The target is D-lyxose ketol-isomerase from a marine sediment metagenome.

Target sequence: MERKQLSKTKKEVIKIYKNSKMVFIEKEFETMELTDFGLGNLYNIGLGIIIYVNTERVCAKELALAPYQICPQRHLHPDIKGYAGKEETFRCRWGEVYLYISGPETKNIKAKISKRYKDRFTVFHEIILKPGEQYTLETNTWYWFQGGEQGAVLSEFSTYSYDEGDIFYDKKIKRIAVDN

Starting binder sequence: GQLADAREVLAKIKSGKASAKESAQSVMQEMYFIYQDGEISDEEGGSFARRIMAVAKDKSLSDEEKKAALYAIMQDIVAAMLRNPATGSPRPRR

Predicted complex (target, then binder):
Amino acid sequence: MERKQLSKTKKEVIKIYKNSKMVFIEKEFETMELTDFGLGNLYNIGLGIIIYVNTERVCAKELALAPYQICPQRHLHPDIKGYAGKEETFRCRWGEVYLYISGPETKNIKAKISKRYKDRFTVFHEIILKPGEQYTLETNTWYWFQGGEQGAVLSEFSTYSYDEGDIFYDKKIKRIAVDN
Amino acid sequence: GQLADAREVLAKIKSGKASAKESAQSVMQEMYFIYQDGEISDEEGGSFARRIMAVAKDKSLSDEEKKAALYAIMQDIVAAMLRNPATGSPRPRR
């Protein structure tokens, strides 16, 4: 992404964070991550990320989603014999979030997925998070989510978060920032 | 299949184009899919996951040392996969 476009995009994401009425300091906006997951389609599949803390035992992040922006389907760090998975809770702070997990398929879901990406999602049990609502994912599960019509601000609370442990259903996806 | 994907991960690490962080993510992801397909045991899957993350977390290792270790781990995963002819069904997804 060209520097002029990146600067404009950062300003748009900062505006979304500010809609939440949460307090942020300038350093957080300066160091925030914007990821297009390596797909080059940031406004459709992408995410803004501010990290408050990330230690071996605790991670807290604030996520920003533009209108209908998708965090693509990923597996919550695997929980395999002798290797503990990640536990994660999402709490909506502003707008709304359409969260999808394993389970009975919800009819007439609110999410909007471009036809070019439709085969990259396999879970469709819908959980809608409005401001103040939250959901705790079990370890070892697939999930994805989309910001609603106005976008969203979504808190993430978890055990440790190492990007190296992220597993994406679509093998073409990488956890990288657009400003690398 | 997973063998071809694993070889692609090896080639990408050897090319030097990927960072140590990207390499660790790719190795973990491919290990997990091999595990999900039932091509390595629960014990092997857990052991590989721990080895990969130990390398990723090790602040005493350089980027190049991490990539070399990750390459070796991915080779071990492929070897384990090939020694254990498919023994059963893929594991249930959640």

All structures and outcomes here are computed rather than measured, with the effect of each edit inferred from a prediction of the complex.

## Mutant 1: position 33

Changing Phe33 to Asp, in the binder's second helix, reduces predicted binding. The phenyl ring lies against target Trp142 and Lys171, whereas Asp only forms a salt bridge with the lysine. Binder Gln2 also loses its hydrogen bond to that lysine, and binder Met28 leaves target Tyr83. An exposed charge pair seems a poor substitute for aromatic packing.

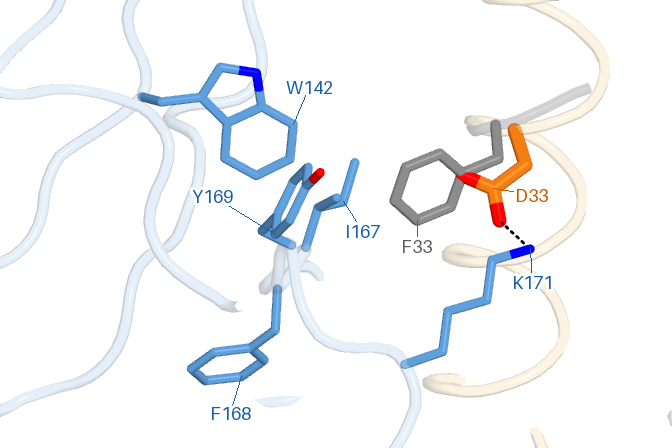
Phe33 to Asp near target Trp142 and Lys171, with the old side chain in gray, the new one in orange and target residues in blue. In every panel, a dashed line is a polar contact in that particular model; the text goes by what most predictions agree on, which may be fewer bonds.

## Mutant 2: position 35

With Tyr35 to Ile, also in helix 2, the binder is predicted to bind worse. Both side chains touch target Ile80, but in helix 3, binder Asp42 loses its packing against target Lys81, and Arg50 its packing against target Gly82 and Tyr83. The larger ring may help seat both helices against this target loop.

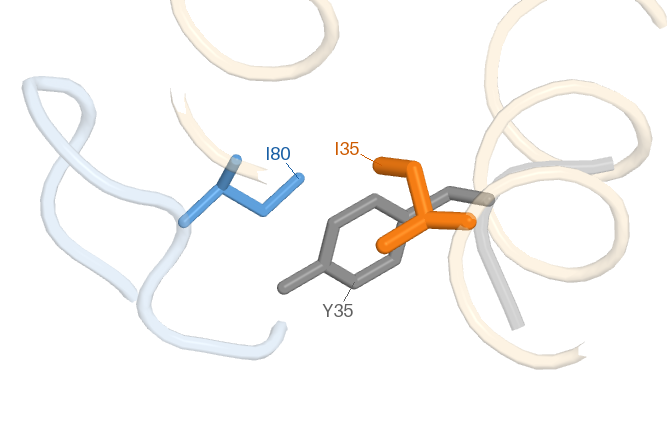
Tyr35 to Ile beside target Ile80.

## Mutant 3: position 24

Ala24 to Lys comes out far behind in the prediction. The small helix 2 alanine sits against target Glu164, and with Lys the complex cannot be modelled reliably. Although the charges look complementary, there is probably too little room for a long side chain.

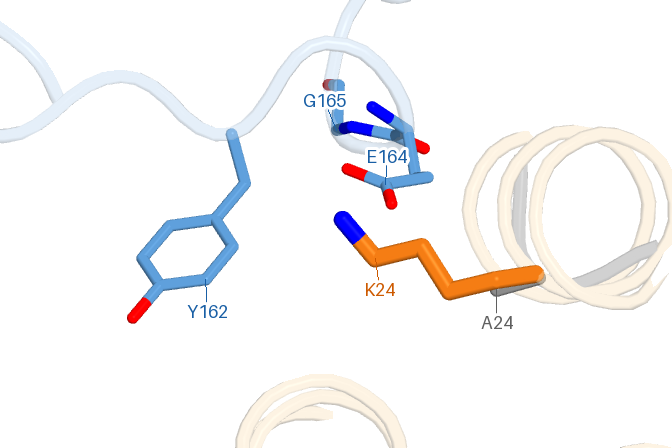
Ala24 to Lys near target Tyr162, Glu164 and Gly165.

## Mutant 4: position 29

Predicted binding is reduced by Gln29 to His. In the middle of helix 2, Gln rests on target Ile167 and hydrogen-bonds to the backbone of target Phe168. His keeps both contacts, adds a bond to the target's Asp166 backbone and packs against Phe168. Meanwhile, binder Arg94 loses a backbone hydrogen bond to target Trp142. The local gains do not explain the result.

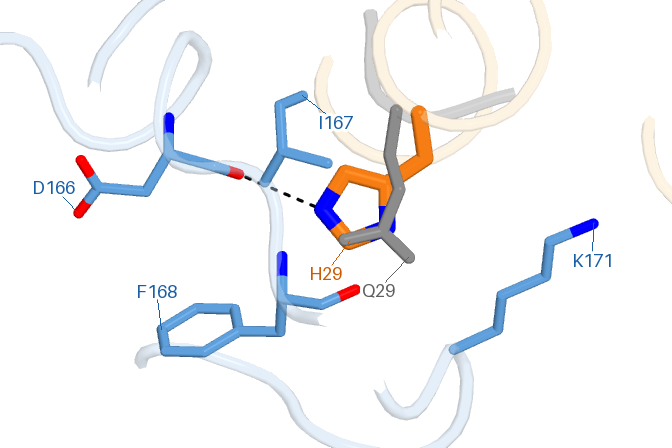
Gln29 to His beside target Asp166, Ile167 and Phe168.

## Mutant 5: positions 22 and 30

Glu22 to Asp and Glu30 to Trp, both in helix 2, together leave the binder predicted to bind worse. Glu22 had reached target Ile176 and Glu30 had formed a salt bridge with target Lys171, but neither replacement holds a contact. Binder Gln2 and Phe33 also let go of Lys171, while binder Tyr32 gains a hydrogen bond to target Asn140. The looser hold on the lysine is a plausible cause, though either edit could be responsible.

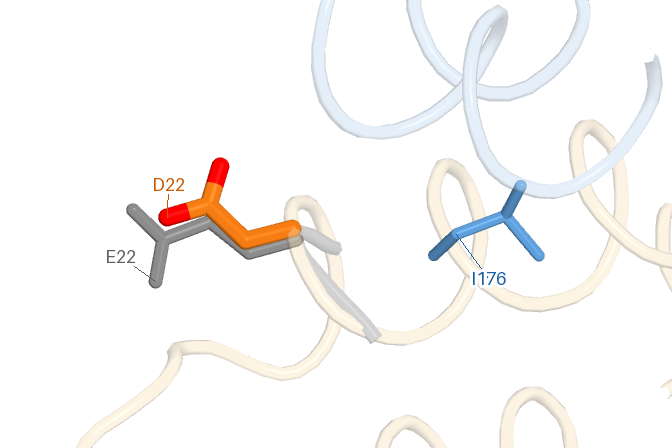
Glu22 to Asp beside target Ile176.

## Mutant 6: position 29

Gln29 to Asn improves predicted binding. The shorter amide keeps the contact with target Ile167 and the hydrogen bond to the target's Phe168 backbone. Nearby, binder Met28 now touches target Gly165, and binder Phe33 reaches target Tyr169. Making the same bond with a smaller side chain than Gln or His may let helix 2 settle closer. This mutant replaces the starting design as the parent sequence.

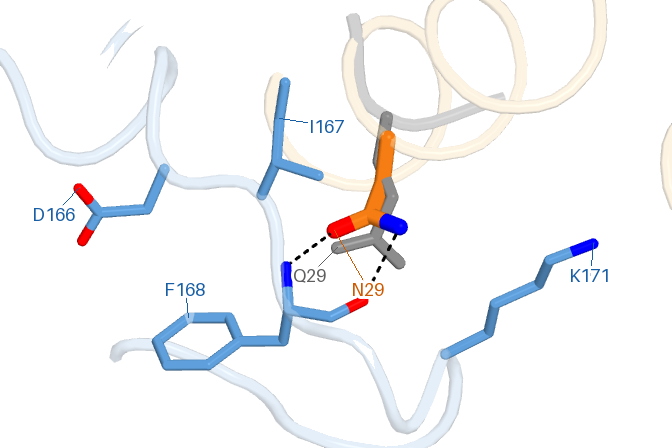
Gln29 to Asn beside target Ile167 and Phe168.

## Mutant 7: positions 28 and 89

The mutant with Met28 to His and Ser89 to Ala comes out ahead in the prediction. In helix 2, Met touches only target Gly165, while His also lies against target Tyr162 and Glu164 and hydrogen-bonds to the tyrosine. Binder Ala56 meets Tyr162 too, and binder Lys12 is no longer near the like-charged target Lys174, although binder Gln25 loses its bond to the target's Asp166 backbone.

Position 89, in a binder loop, has no lasting contact in either form. His28 is thus the likelier contributor, but the edits are not tested separately. Both enter the parent sequence.

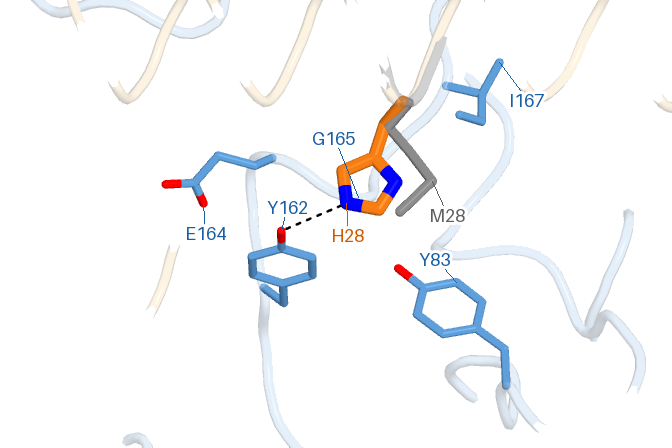
Met28 to His near target Tyr162, Glu164 and Gly165.

## Mutant 8: positions 36 and 85

With Gln36 to Met and Pro85 to Arg, the binder is predicted to bind better. Gln36 in helix 2 has no stable partner, whereas the flexible, nonpolar Met packs against target His75. Neighbouring Tyr32 trades target Pro78 for His77 and Ile80, and binder Lys57 gains a hydrogen bond to target Tyr160. Position 85, in helix 4, makes no consistent contact before or after. Fuller packing around His75 may explain the gain, though Arg85 could act indirectly. Both edits are carried into the parent sequence.

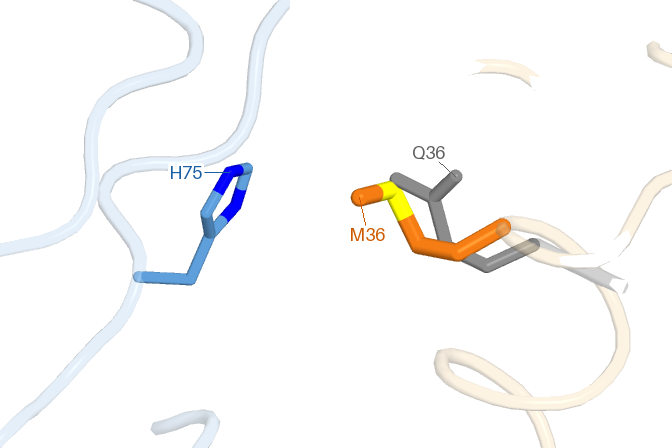
Gln36 to Met beside target His75.

## Mutant 9: positions 22 and 32

Combining Glu22 to Ser with Tyr32 to Leu greatly reduces predicted binding. No reliable binding arrangement emerges. In the parent sequence, Glu22 touches target Ile176, while Tyr32 hydrogen-bonds to target His75 and nestles among His75, His77, Ile80 and Ile167. Leu has neither the ring nor the hydroxyl for that role, making it the stronger suspect, but Ser22 may share the blame.

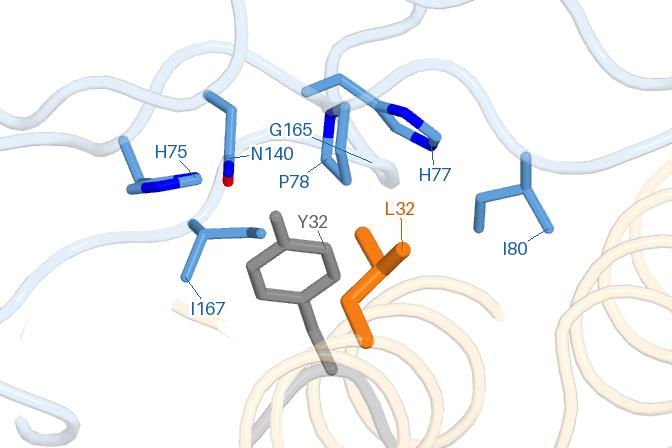
Tyr32 to Leu among target His75, His77, Ile80 and Ile167.

## Mutant 10: positions 2 and 28

Gln2 to Arg and His28 to Met put this mutant far behind in the prediction. In helix 1, Arg replaces a hydrogen bond to target Lys171 with a positive charge close to it, which is likely repulsive. Met28 touches target Tyr83 and Gly165, just as His now does in the parent sequence. Elsewhere, binder Gln25, Phe33 and Ala56 lose contacts with target Ile173, Tyr169 and Tyr162, respectively. The cost cannot be divided between the two edits.

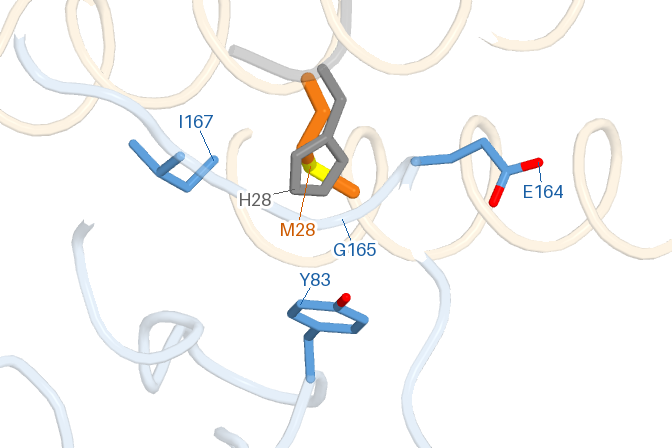
His28 to Met near target Tyr83 and Gly165.

## Mutant 11: position 33

For Phe33 to Ile, predicted binding is reduced. Phe spans target Trp142, Tyr169 and Lys171, but Ile only grazes the lysine, which also loses its bonds to binder Gln2 and Glu30. New contacts from binder Lys21 to target Arg175 and from binder His28 to target His77 evidently do not compensate. Hydrophobicity alone seems insufficient without the ring's reach and flat face.

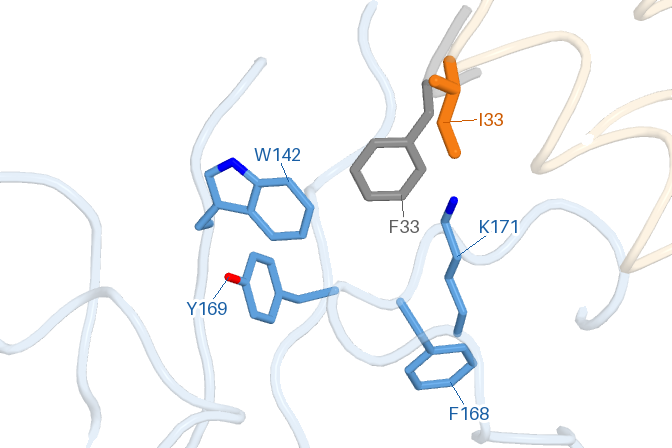
Phe33 to Ile near target Trp142, Tyr169 and Lys171.

## Mutant 12: position 28

After His28 to Trp, the binder is predicted to bind much worse. Trp retains the contacts with target Tyr83 and Gly165, adds target Glu164 and Ile167, and hydrogen-bonds to the Gly165 backbone. However, binder Phe33 loses target Tyr169, and binder Lys57 loses target Tyr160. The bulky indole may gain its own contacts by pushing the rest of the interface out of place.

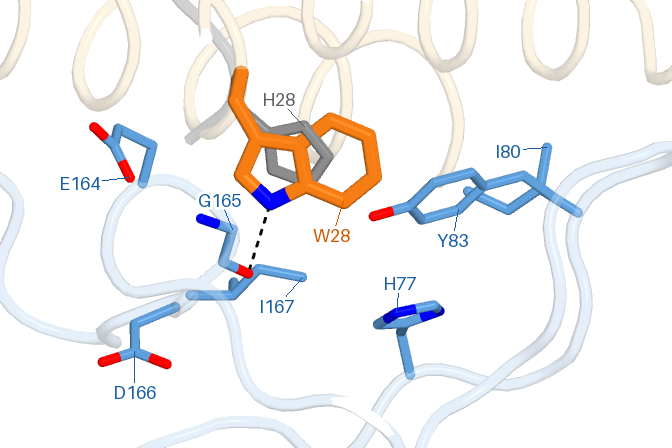
His28 to Trp among target Tyr83, Glu164, Gly165 and Ile167.

## Mutant 13: position 33

Phe33 to Glu comes out behind in the prediction. The ring's packing against target Trp142, Tyr169 and Lys171 disappears, and Glu finds no steady partner. Binder Gln2 and Asp5 release Lys171, and binder Asn29 loses its bond to the target's Phe168 backbone. As with Asp and Ile, removing the ring appears to unsettle the polar contacts around it.

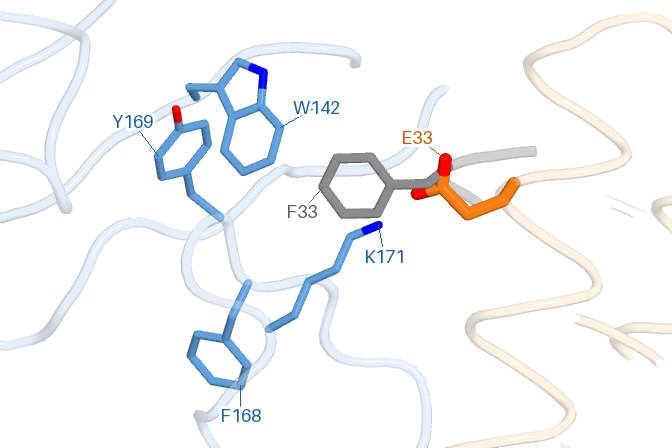
Phe33 to Glu near target Trp142, Tyr169 and Lys171.

## Mutant 14: positions 2 and 47

Gln2 to Asp, paired with Ser47 to Asp, reduces predicted binding. Asp2 loses the glutamine's hydrogen bond to target Lys171 and forms no salt bridge in its place, perhaps because it is too short. In helix 3, position 47 only brushes target Lys81 either way. Binder Asn29 gains a bond to the target's Asp166 backbone. Neither new charge finds a firm partner, though the effect of each alone is unknown.

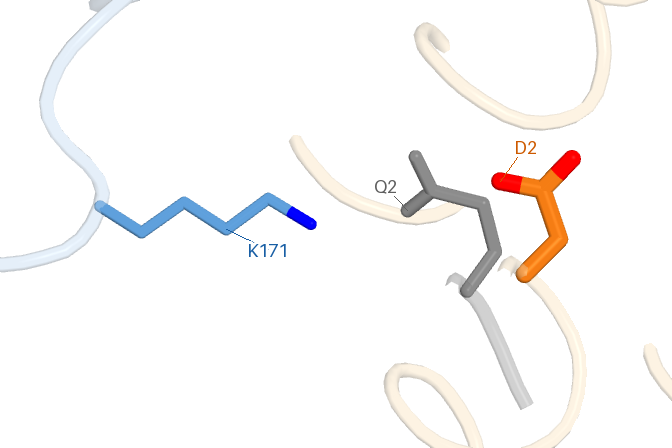
Gln2 to Asp near target Lys171.

## Mutant 15: position 29

With Asn29 to Val, predicted binding is greatly reduced. Val cannot make the side-chain hydrogen bond to the target's Phe168 backbone, and it only skims target Glu164, Asp166 and Ile167. Binder Tyr32 shifts its packing from target His75 and Ile80 to Pro78, and binder Glu22 leaves target Ile176. A small polar side chain here appears to keep helix 2 aligned.

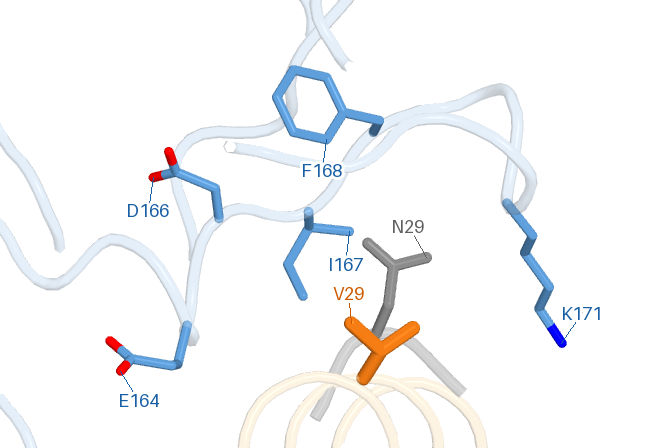
Asn29 to Val near target Asp166, Ile167 and Phe168.

## The resulting design

The best design overall is mutant 8, which carries Met28 to His, Gln29 to Asn, Gln36 to Met, Pro85 to Arg and Ser89 to Ala. It is predicted to bind far better than the starting design, and its interface is modelled with confidence.

Final binder sequence: GQLADAREVLAKIKSGKASAKESAQSVHNEMYFIYMDGEISDEEGGSFARRIMAVAKDKSLSDEEKKAALYAIMQDIVAAMLRNRATGAPRPRR

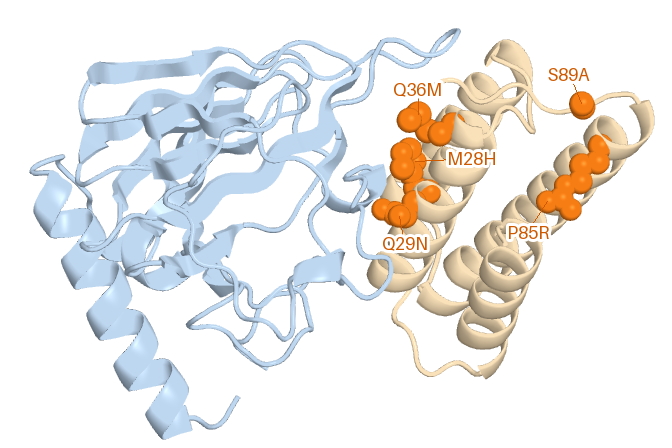
The whole final complex, with the target in pale blue, the binder in pale orange and side chains that differ from the start as orange spheres.

## What this target wants

The predictions favor a closely fitted helix 2. Single edits support a small residue at binder position 24 against target Glu164, Asn at 29 for the target's Phe168 backbone, Phe at 33 against target Trp142, Tyr169 and Lys171, and Tyr at 35 beside target Ile80. Paired edits suggest, less firmly, His at 28 near target Tyr83 and Gly165, and Tyr at 32 and Met at 36 around target His75.

Around this core, the favored design holds target Lys171 with binder Gln2, Asp5 and Glu30. Helix 3 covers the target's Lys81 to Tyr83 loop with Glu43, Ala49, Arg50 and Met53, and reaches target Tyr162 and Tyr160 with Ala56 and Lys57, though none of these helix 3 positions is varied.

The predictions argue against bulk such as Lys at 24 or Trp at 28, His or Val at 29, acidic or aliphatic replacements for Phe33, and probably a positive charge beside target Lys171. Extra contacts at one position are not enough, and the edits that come out ahead tend to improve their neighbours' packing as well.